# Shaping a minibinder against an NmrA-like protein from Rhizoctonia solani

Our target is an NmrA-like domain-containing protein from the plant-pathogenic fungus Rhizoctonia solani, possibly just one domain of it. The site is an exposed strand edge flanked by helices.

Target sequence: MSTKTVALAGANGYVGKAFAKEFLQQGLDLRILTRGESINSAPLQEFKSKGASLHAISYDDEASIVKALQGVDVVVSTVAGTALVSAQVPLIKAAKAAA

Starting minibinder, 94 residues: GELSKWVKIIVKIILKLLKRGPKIIFIAVEPISPGTLKITIITFSDDGDLAYDARLELPDDDEDEEELVEIIMPAIEGKPKKRVDDLLEEEEEQ

Predicted complex (target, then binder):
Amino acid sequence: MSTKTVALAGANGYVGKAFAKEFLQQGLDLRILTRGESINSAPLQEFKSKGASLHAISYDDEASIVKALQGVDVVVSTVAGTALVSAQVPLIKAAKAAA
Amino acid sequence: GELSKWVKIIVKIILKLLKRGPKIIFIAVEPISPGTLKITIITFSDDGDLAYDARLELPDDDEDEEELVEIIMPAIEGKPKKRVDDLLEEEEEQ
């Protein structure tokens, strides 16, 4: 049975850190989607040392997100916002395009 | 902690969803008030993109994670969902 790949946005946040830890503990192939200026943060480098891959994206550049999502089975967003679908539109569009 | 327990439940739900179908799934998780998480699950199809959302109260330490998964999974799979386009129109008017 093949390993499933999870893309996670918001891994540097309170909720996102908890998901990143659990995805790694479950042995999933974890891809962390992050802005390039955050890629060297201590929490993300710790997740990388435990097996995650870090992928720089720009929310203004749908193509950068689609590229990072190639081959992904599920996209999980913990990026803060209102409880509105419209706040997640860049990630939703990219997930659909990569499907 | 409460967050850790809900995360384990949601990850188990994700793993079960991934076993049931060869399709990409988008999931958003957001705290909306103390002790409450919103989960949104979107599936993509040629007939339209569908969303399920739910408000989840964070469980007490005594609640059994596996029992909650067995209750929540059928609710997710069996309930009618809203179209994503309809949700976006509703949000634009607010």

The binder's first strand pairs with the backbone of target D73, V75 and S77. Its first helix lies against target F19 and F23, while its sheet and third helix face the target helix carrying I92 and K96.

Every structure and every effect on binding here is computed from a model's view of the interface, and none is measured. Each mutant is made from, and compared with, the best design so far, which we call the parent.

## 1. K38R/E91V

We begin with binder K38, on the second strand, which has no lasting target contact, and E91, on the third helix, which grazes target L84 and V85. The pair is predicted to be harmless, and the parent stays. V91 rests against target L84 to no evident benefit, while R38 remains unengaged.

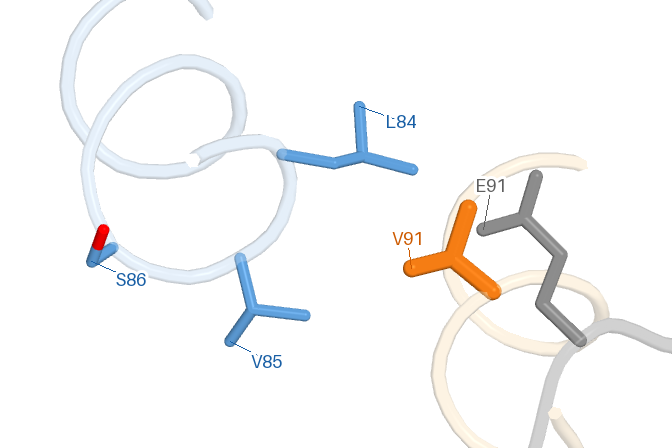
E91V beside target L84, V85 and S86, with the old side chain gray, the new one orange and target residues blue. Each close-up shows one of several predicted models, with close polar atoms joined by dashes; only those that persist from model to model count as bonds in the text.

## 2. P31L/D49S

On the binder's first strand, P31 touches target V15; on its third, D49 forms a salt bridge with target K96. The mutant ranks level with the parent and is set aside. L31 shifts to target Y14, and S49 only brushes K96. Either the bridge matters little or the changes offset each other.

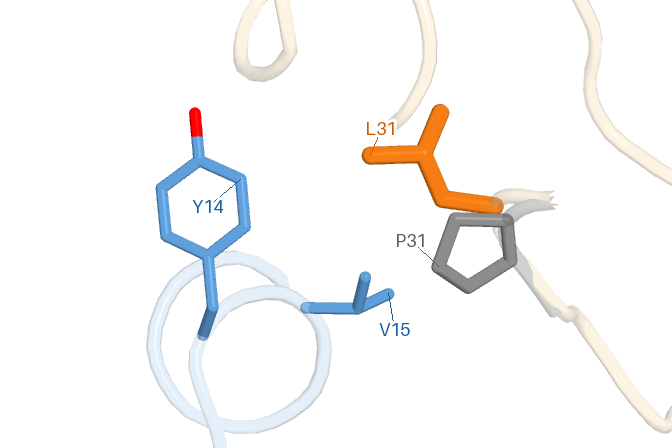
P31L with target Y14 and V15.

## 3. K23R

Binder K23, on the first strand, makes glancing contact with target D73. With arginine the modelled interface holds steady, so we keep lysine. R23 skims target V72 and D73, offering the same charge in a similarly loose arrangement.

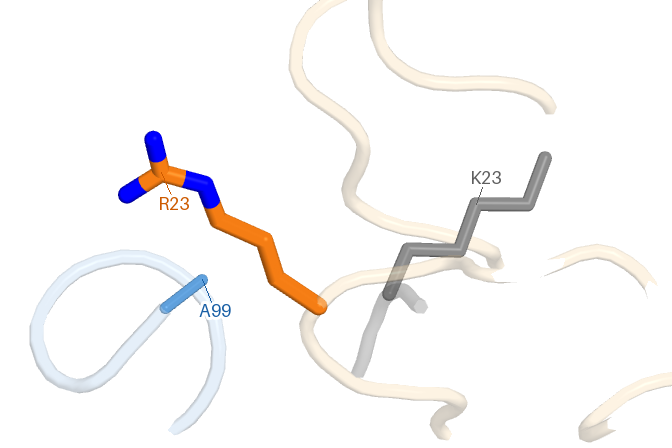
K23R with target A99.

## 4. I42L

Now take binder I42, which leans on target I92 from the second strand. Leucine is predicted to be harmless but is not adopted. It meets the same residue, suggesting that either branching pattern suits this hydrophobic spot.

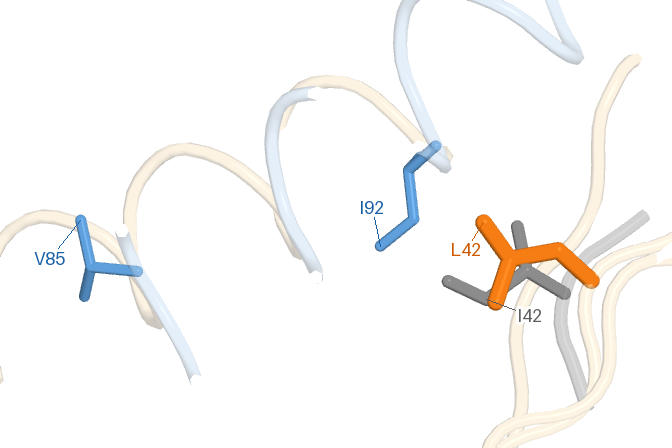
I42L with target V85 and I92.

## 5. K8Q

In the first helix, binder K8 forms a salt bridge with target E22. The ranking hardly moves, and the parent stays. Neutral Q8 scarcely reaches E22, so this charge pair appears dispensable.

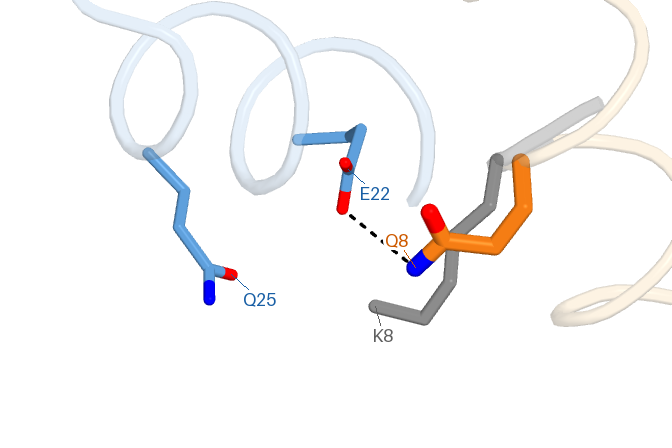
K8Q with target E22 and Q25.

## 6. I14E/F26K

Binder I14, in the first helix, contacts target F23 and V74. F26, on the first strand, nestles among target V75, S77, L91 and I92. This mutant ranks worse and is dropped.

Both new side chains keep much the same neighbours, and K26 even hydrogen-bonds to target Q88. The likely cost is pulling charged groups out of water into hydrophobic surroundings, though we cannot divide the blame between them.

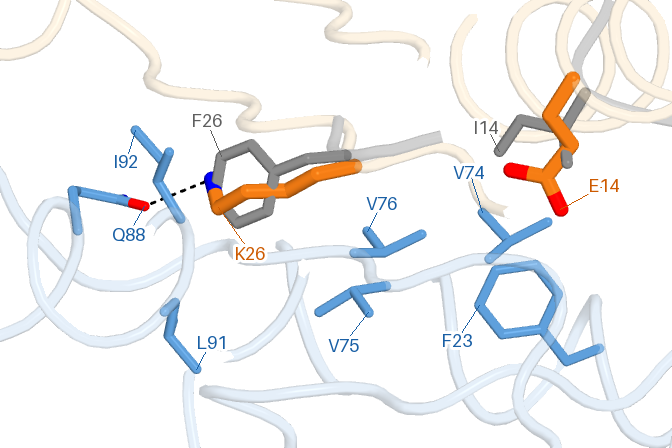
I14E/F26K among target F23, V74, V75, Q88, L91 and I92.

## 7. L15R

Binder L15, also in the first helix, sits against target L28, a loop residue. The modelled interface improves, and L15R enters the parent. Arginine replaces that contact with a hydrogen bond to target Q26. Its long chain and polar tip plausibly suit the rim of the hydrophobic patch, where a charge can stay hydrated.

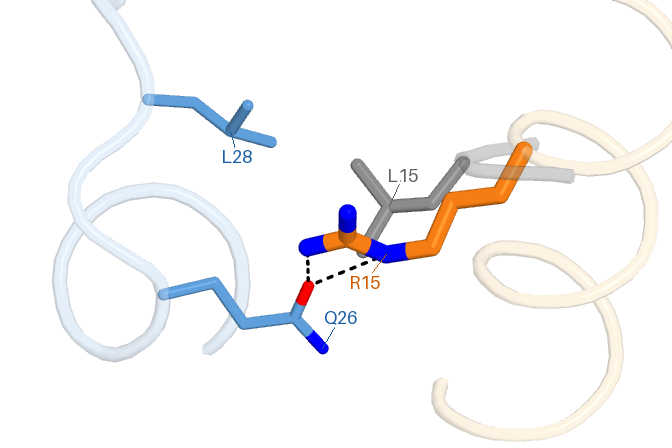
L15R with target Q26 and L28.

## 8. V84T

Over in the third helix, binder V84 just reaches target I92. Threonine is predicted to be harmless, and we leave it behind. T84 contacts target K96, and binder I24 meets target A95. These may be minor adjustments around a side chain of nearly the same shape.

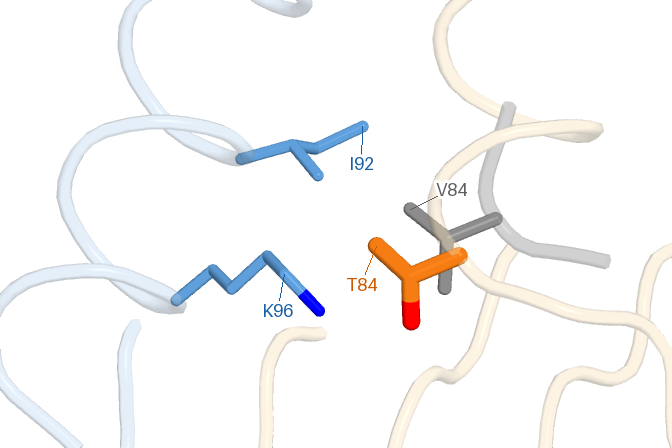
V84T with target I92 and K96.

## 9. E92Q

Farther along that helix, binder E92 lies against target V89. Removing its charge leaves the ranking much as it was, so the parent stands. Q92 touches target V85 instead, apparently trading one modest contact for another.

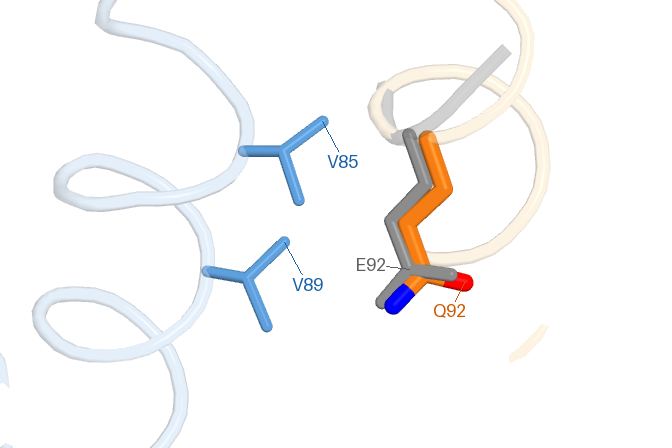
E92Q with target V85 and V89.

## 10. E30W

In the current parent, binder E30, on the first strand, only grazes target L84. With tryptophan the modelled interface neither improves nor deteriorates, and glutamate stays. The ring covers target A80 and G81, while binder F26 loses touch with target Q88. Perhaps gain and loss cancel.

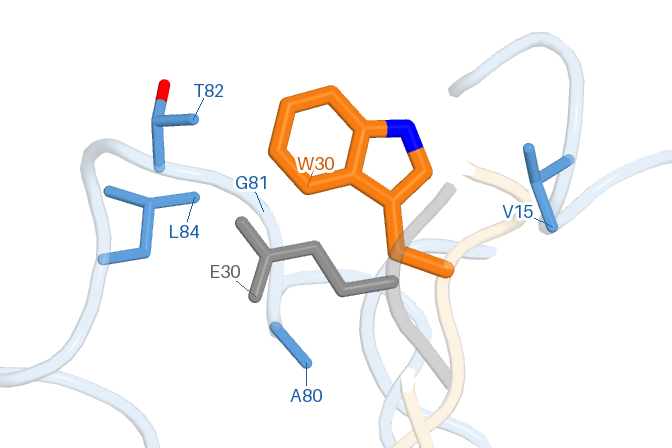
E30W with target A80, G81, T82 and L84.

## 11. L88M

Binder L88, in the third helix, fits against target V89, I92 and K93. Methionine ranks about equally and is not kept. It retains those partners, and binder I24 picks up target A95. A hydrophobic chain of similar size seems to do the same job.

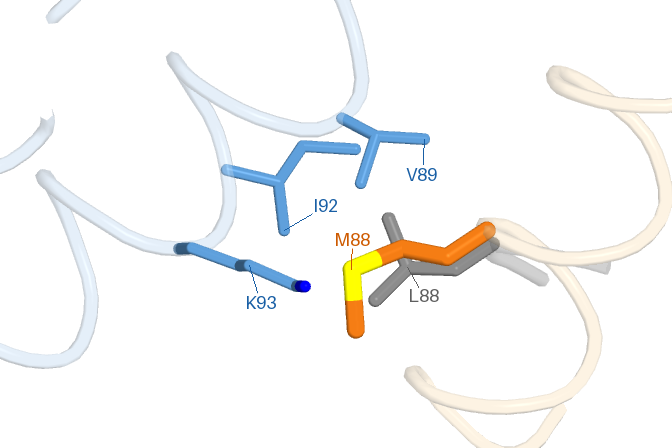
L88M with target V89, I92 and K93.

## 12. T40L

Back on the second strand, binder T40 has no consistent partner on the target. The change is predicted to be helpful, and it joins L15R in the parent.

L40 reaches target L84 and V85. Around it, binder A28 gains target L84 and Q88, and binder L87 gains target V85, although binder E92 lets go of target V89. Replacing a short polar side chain with leucine probably completes a hydrophobic cluster against this target helix.

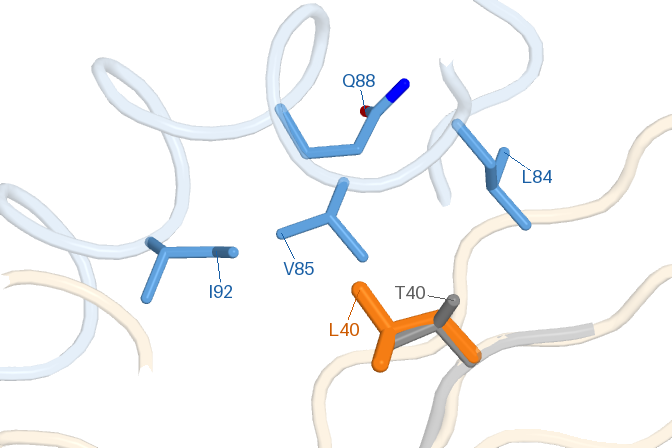
T40L with target L84, V85, Q88 and I92.

## 13. A28S

Binder A28, on the first strand, tucks against target L84 and Q88. With serine the modelled interface deteriorates, so alanine stays. S28 hydrogen-bonds to Q88 and binder E92 regains target V89, but binder L40 loses target L84, and binder L87 and E91 lose target V85. The hydroxyl seems to disturb more packing than its bond repays.

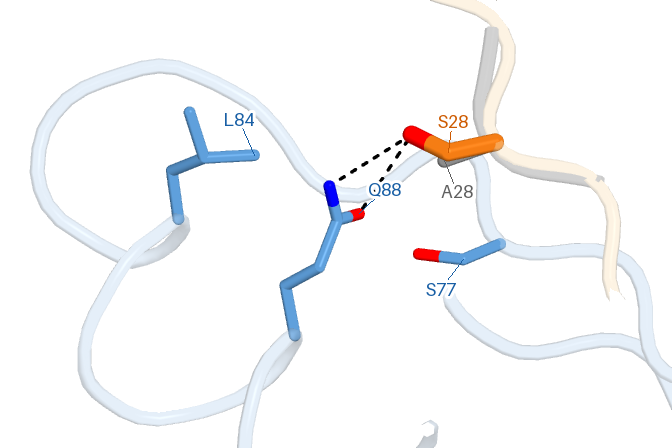
A28S with target S77, L84 and Q88.

## 14. F44E

From the second strand, binder F44 spreads across target A95, K96 and A99. Glutamate is predicted to be harmful and is discarded. E44 merely brushes A99 and forms no salt bridge with K96. Contacts elsewhere shift both ways, but losing the broad nonpolar ring is the likeliest cause.

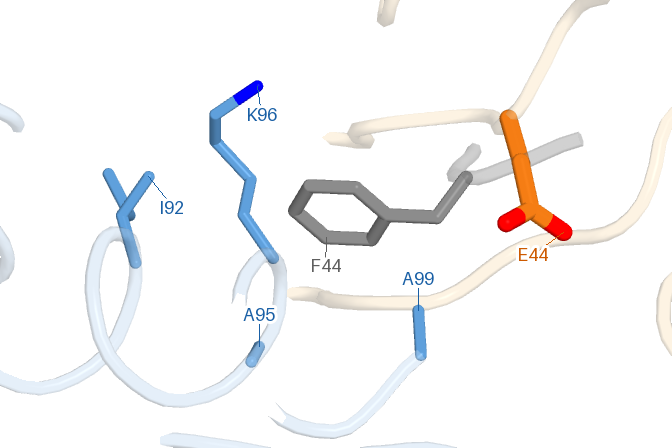
F44E with target I92, A95, K96 and A99.

## 15. L87E

Binder L87, in the third helix, rests on target V85. The mutant ranks worse, and we keep leucine. E87 finds no stable partner; binder L88 loses target I92, and binder D85 loses its salt bridge to target K96. Despite gains elsewhere, including a bridge from binder K8 to target E22, the helix seems to have lost a hydrophobic anchor.

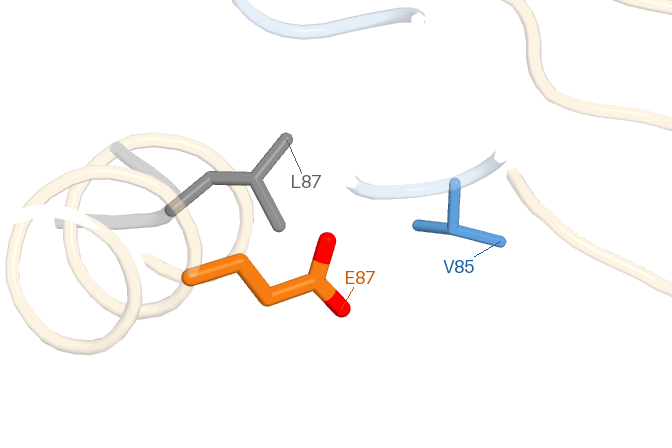
L87E with target V85.

## 16. K23I/F44L

In this parent, binder K23 touches target A99, while F44 covers target A95, K96 and A99. The modelled interface deteriorates sharply, and neither change survives.

I23 only grazes target D73. L44 keeps A95 and K96 but misses A99, and binder I24 loses target A98. The hold on the end of this target helix appears to loosen, though neither change is tested alone.

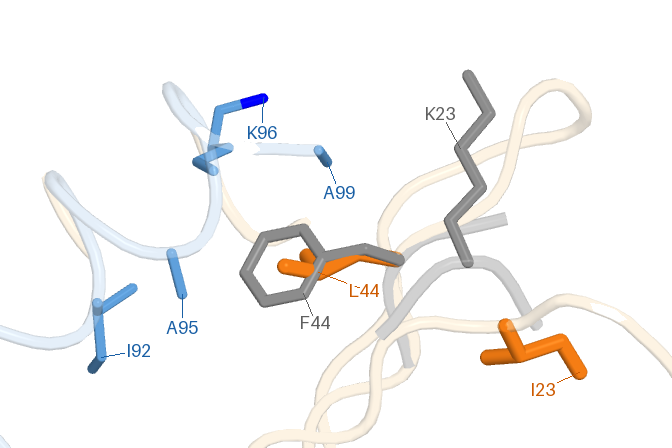
K23I/F44L with target I92, A95, K96 and A99.

## 17. I27V/P31L

On the first strand, binder I27 makes backbone hydrogen bonds with target V75 and S77, and P31 touches target V15. This mutant ranks better and becomes the parent.

V27 keeps the strand pairing, L31 still meets V15, and binder V11 gains target F19. The contacts say little about why; a smaller side chain at 27 might let the first helix settle. P31L brought no gain alongside D49S, but that was in another parent, so the credit belongs to the pair.

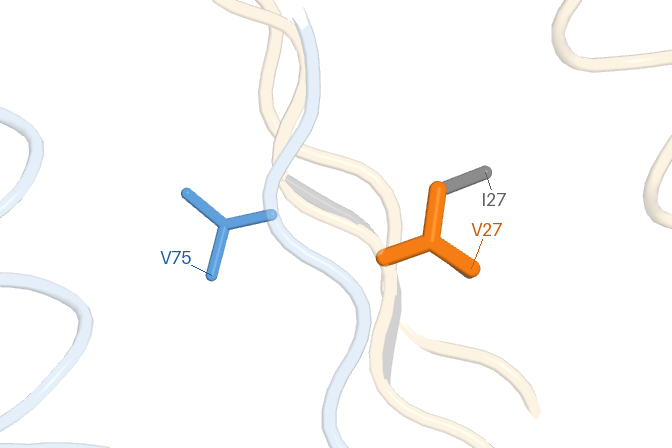
I27V with target V75.

## What this target wants

The best design carries L15R/I27V/P31L/T40L. It ranks far better than the start, and its interface is predicted with confidence.

Final sequence: GELSKWVKIIVKIIRKLLKRGPKIIFVAVELISPGTLKILIITFSDDGDLAYDARLELPDDDEDEEELVEIIMPAIEGKPKKRVDDLLEEEEEQ

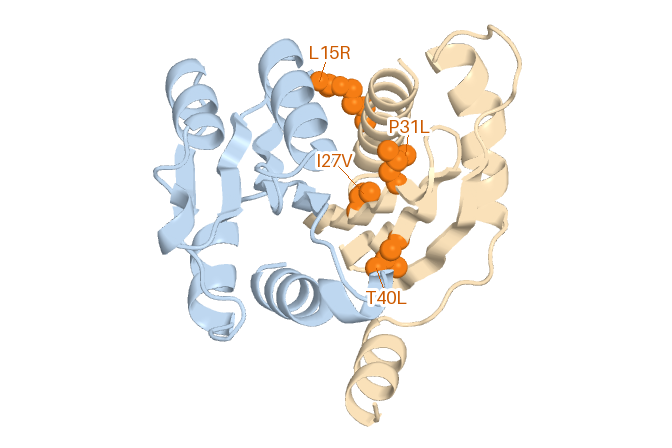
The final complex, with the target pale blue, the binder pale orange and side chains that differ from the start as orange spheres.

The predictions favor a binder whose residues 25, 27 and 29 pair with the target's strand edge, with hydrophobic packing on both sides. On one side, binder L3, V7, I10, V11, I14 and L18 cover the surface around target V15, F19, F23 and V74. Arginine at 15 adds a hydrogen bond, and valine at 27 is favored together with leucine at 31.

On the other side, they favor alanine at binder position 28 and leucines at 40 and 87 against target L84 and V85. Medium-sized hydrophobic side chains suit binder positions 42 and 88, while the rings of F26 and F44 cover the target from Q88 to A99.

The salt bridges from binder K8 and D49 appear negotiable. The predictions argue against serine at 28, glutamate at 44 or 87, charges at 14 and 26 together, and the K23I/F44L pair. Within these hydrophobic patches, a new hydrogen bond is not expected to make up for a poorer nonpolar fit.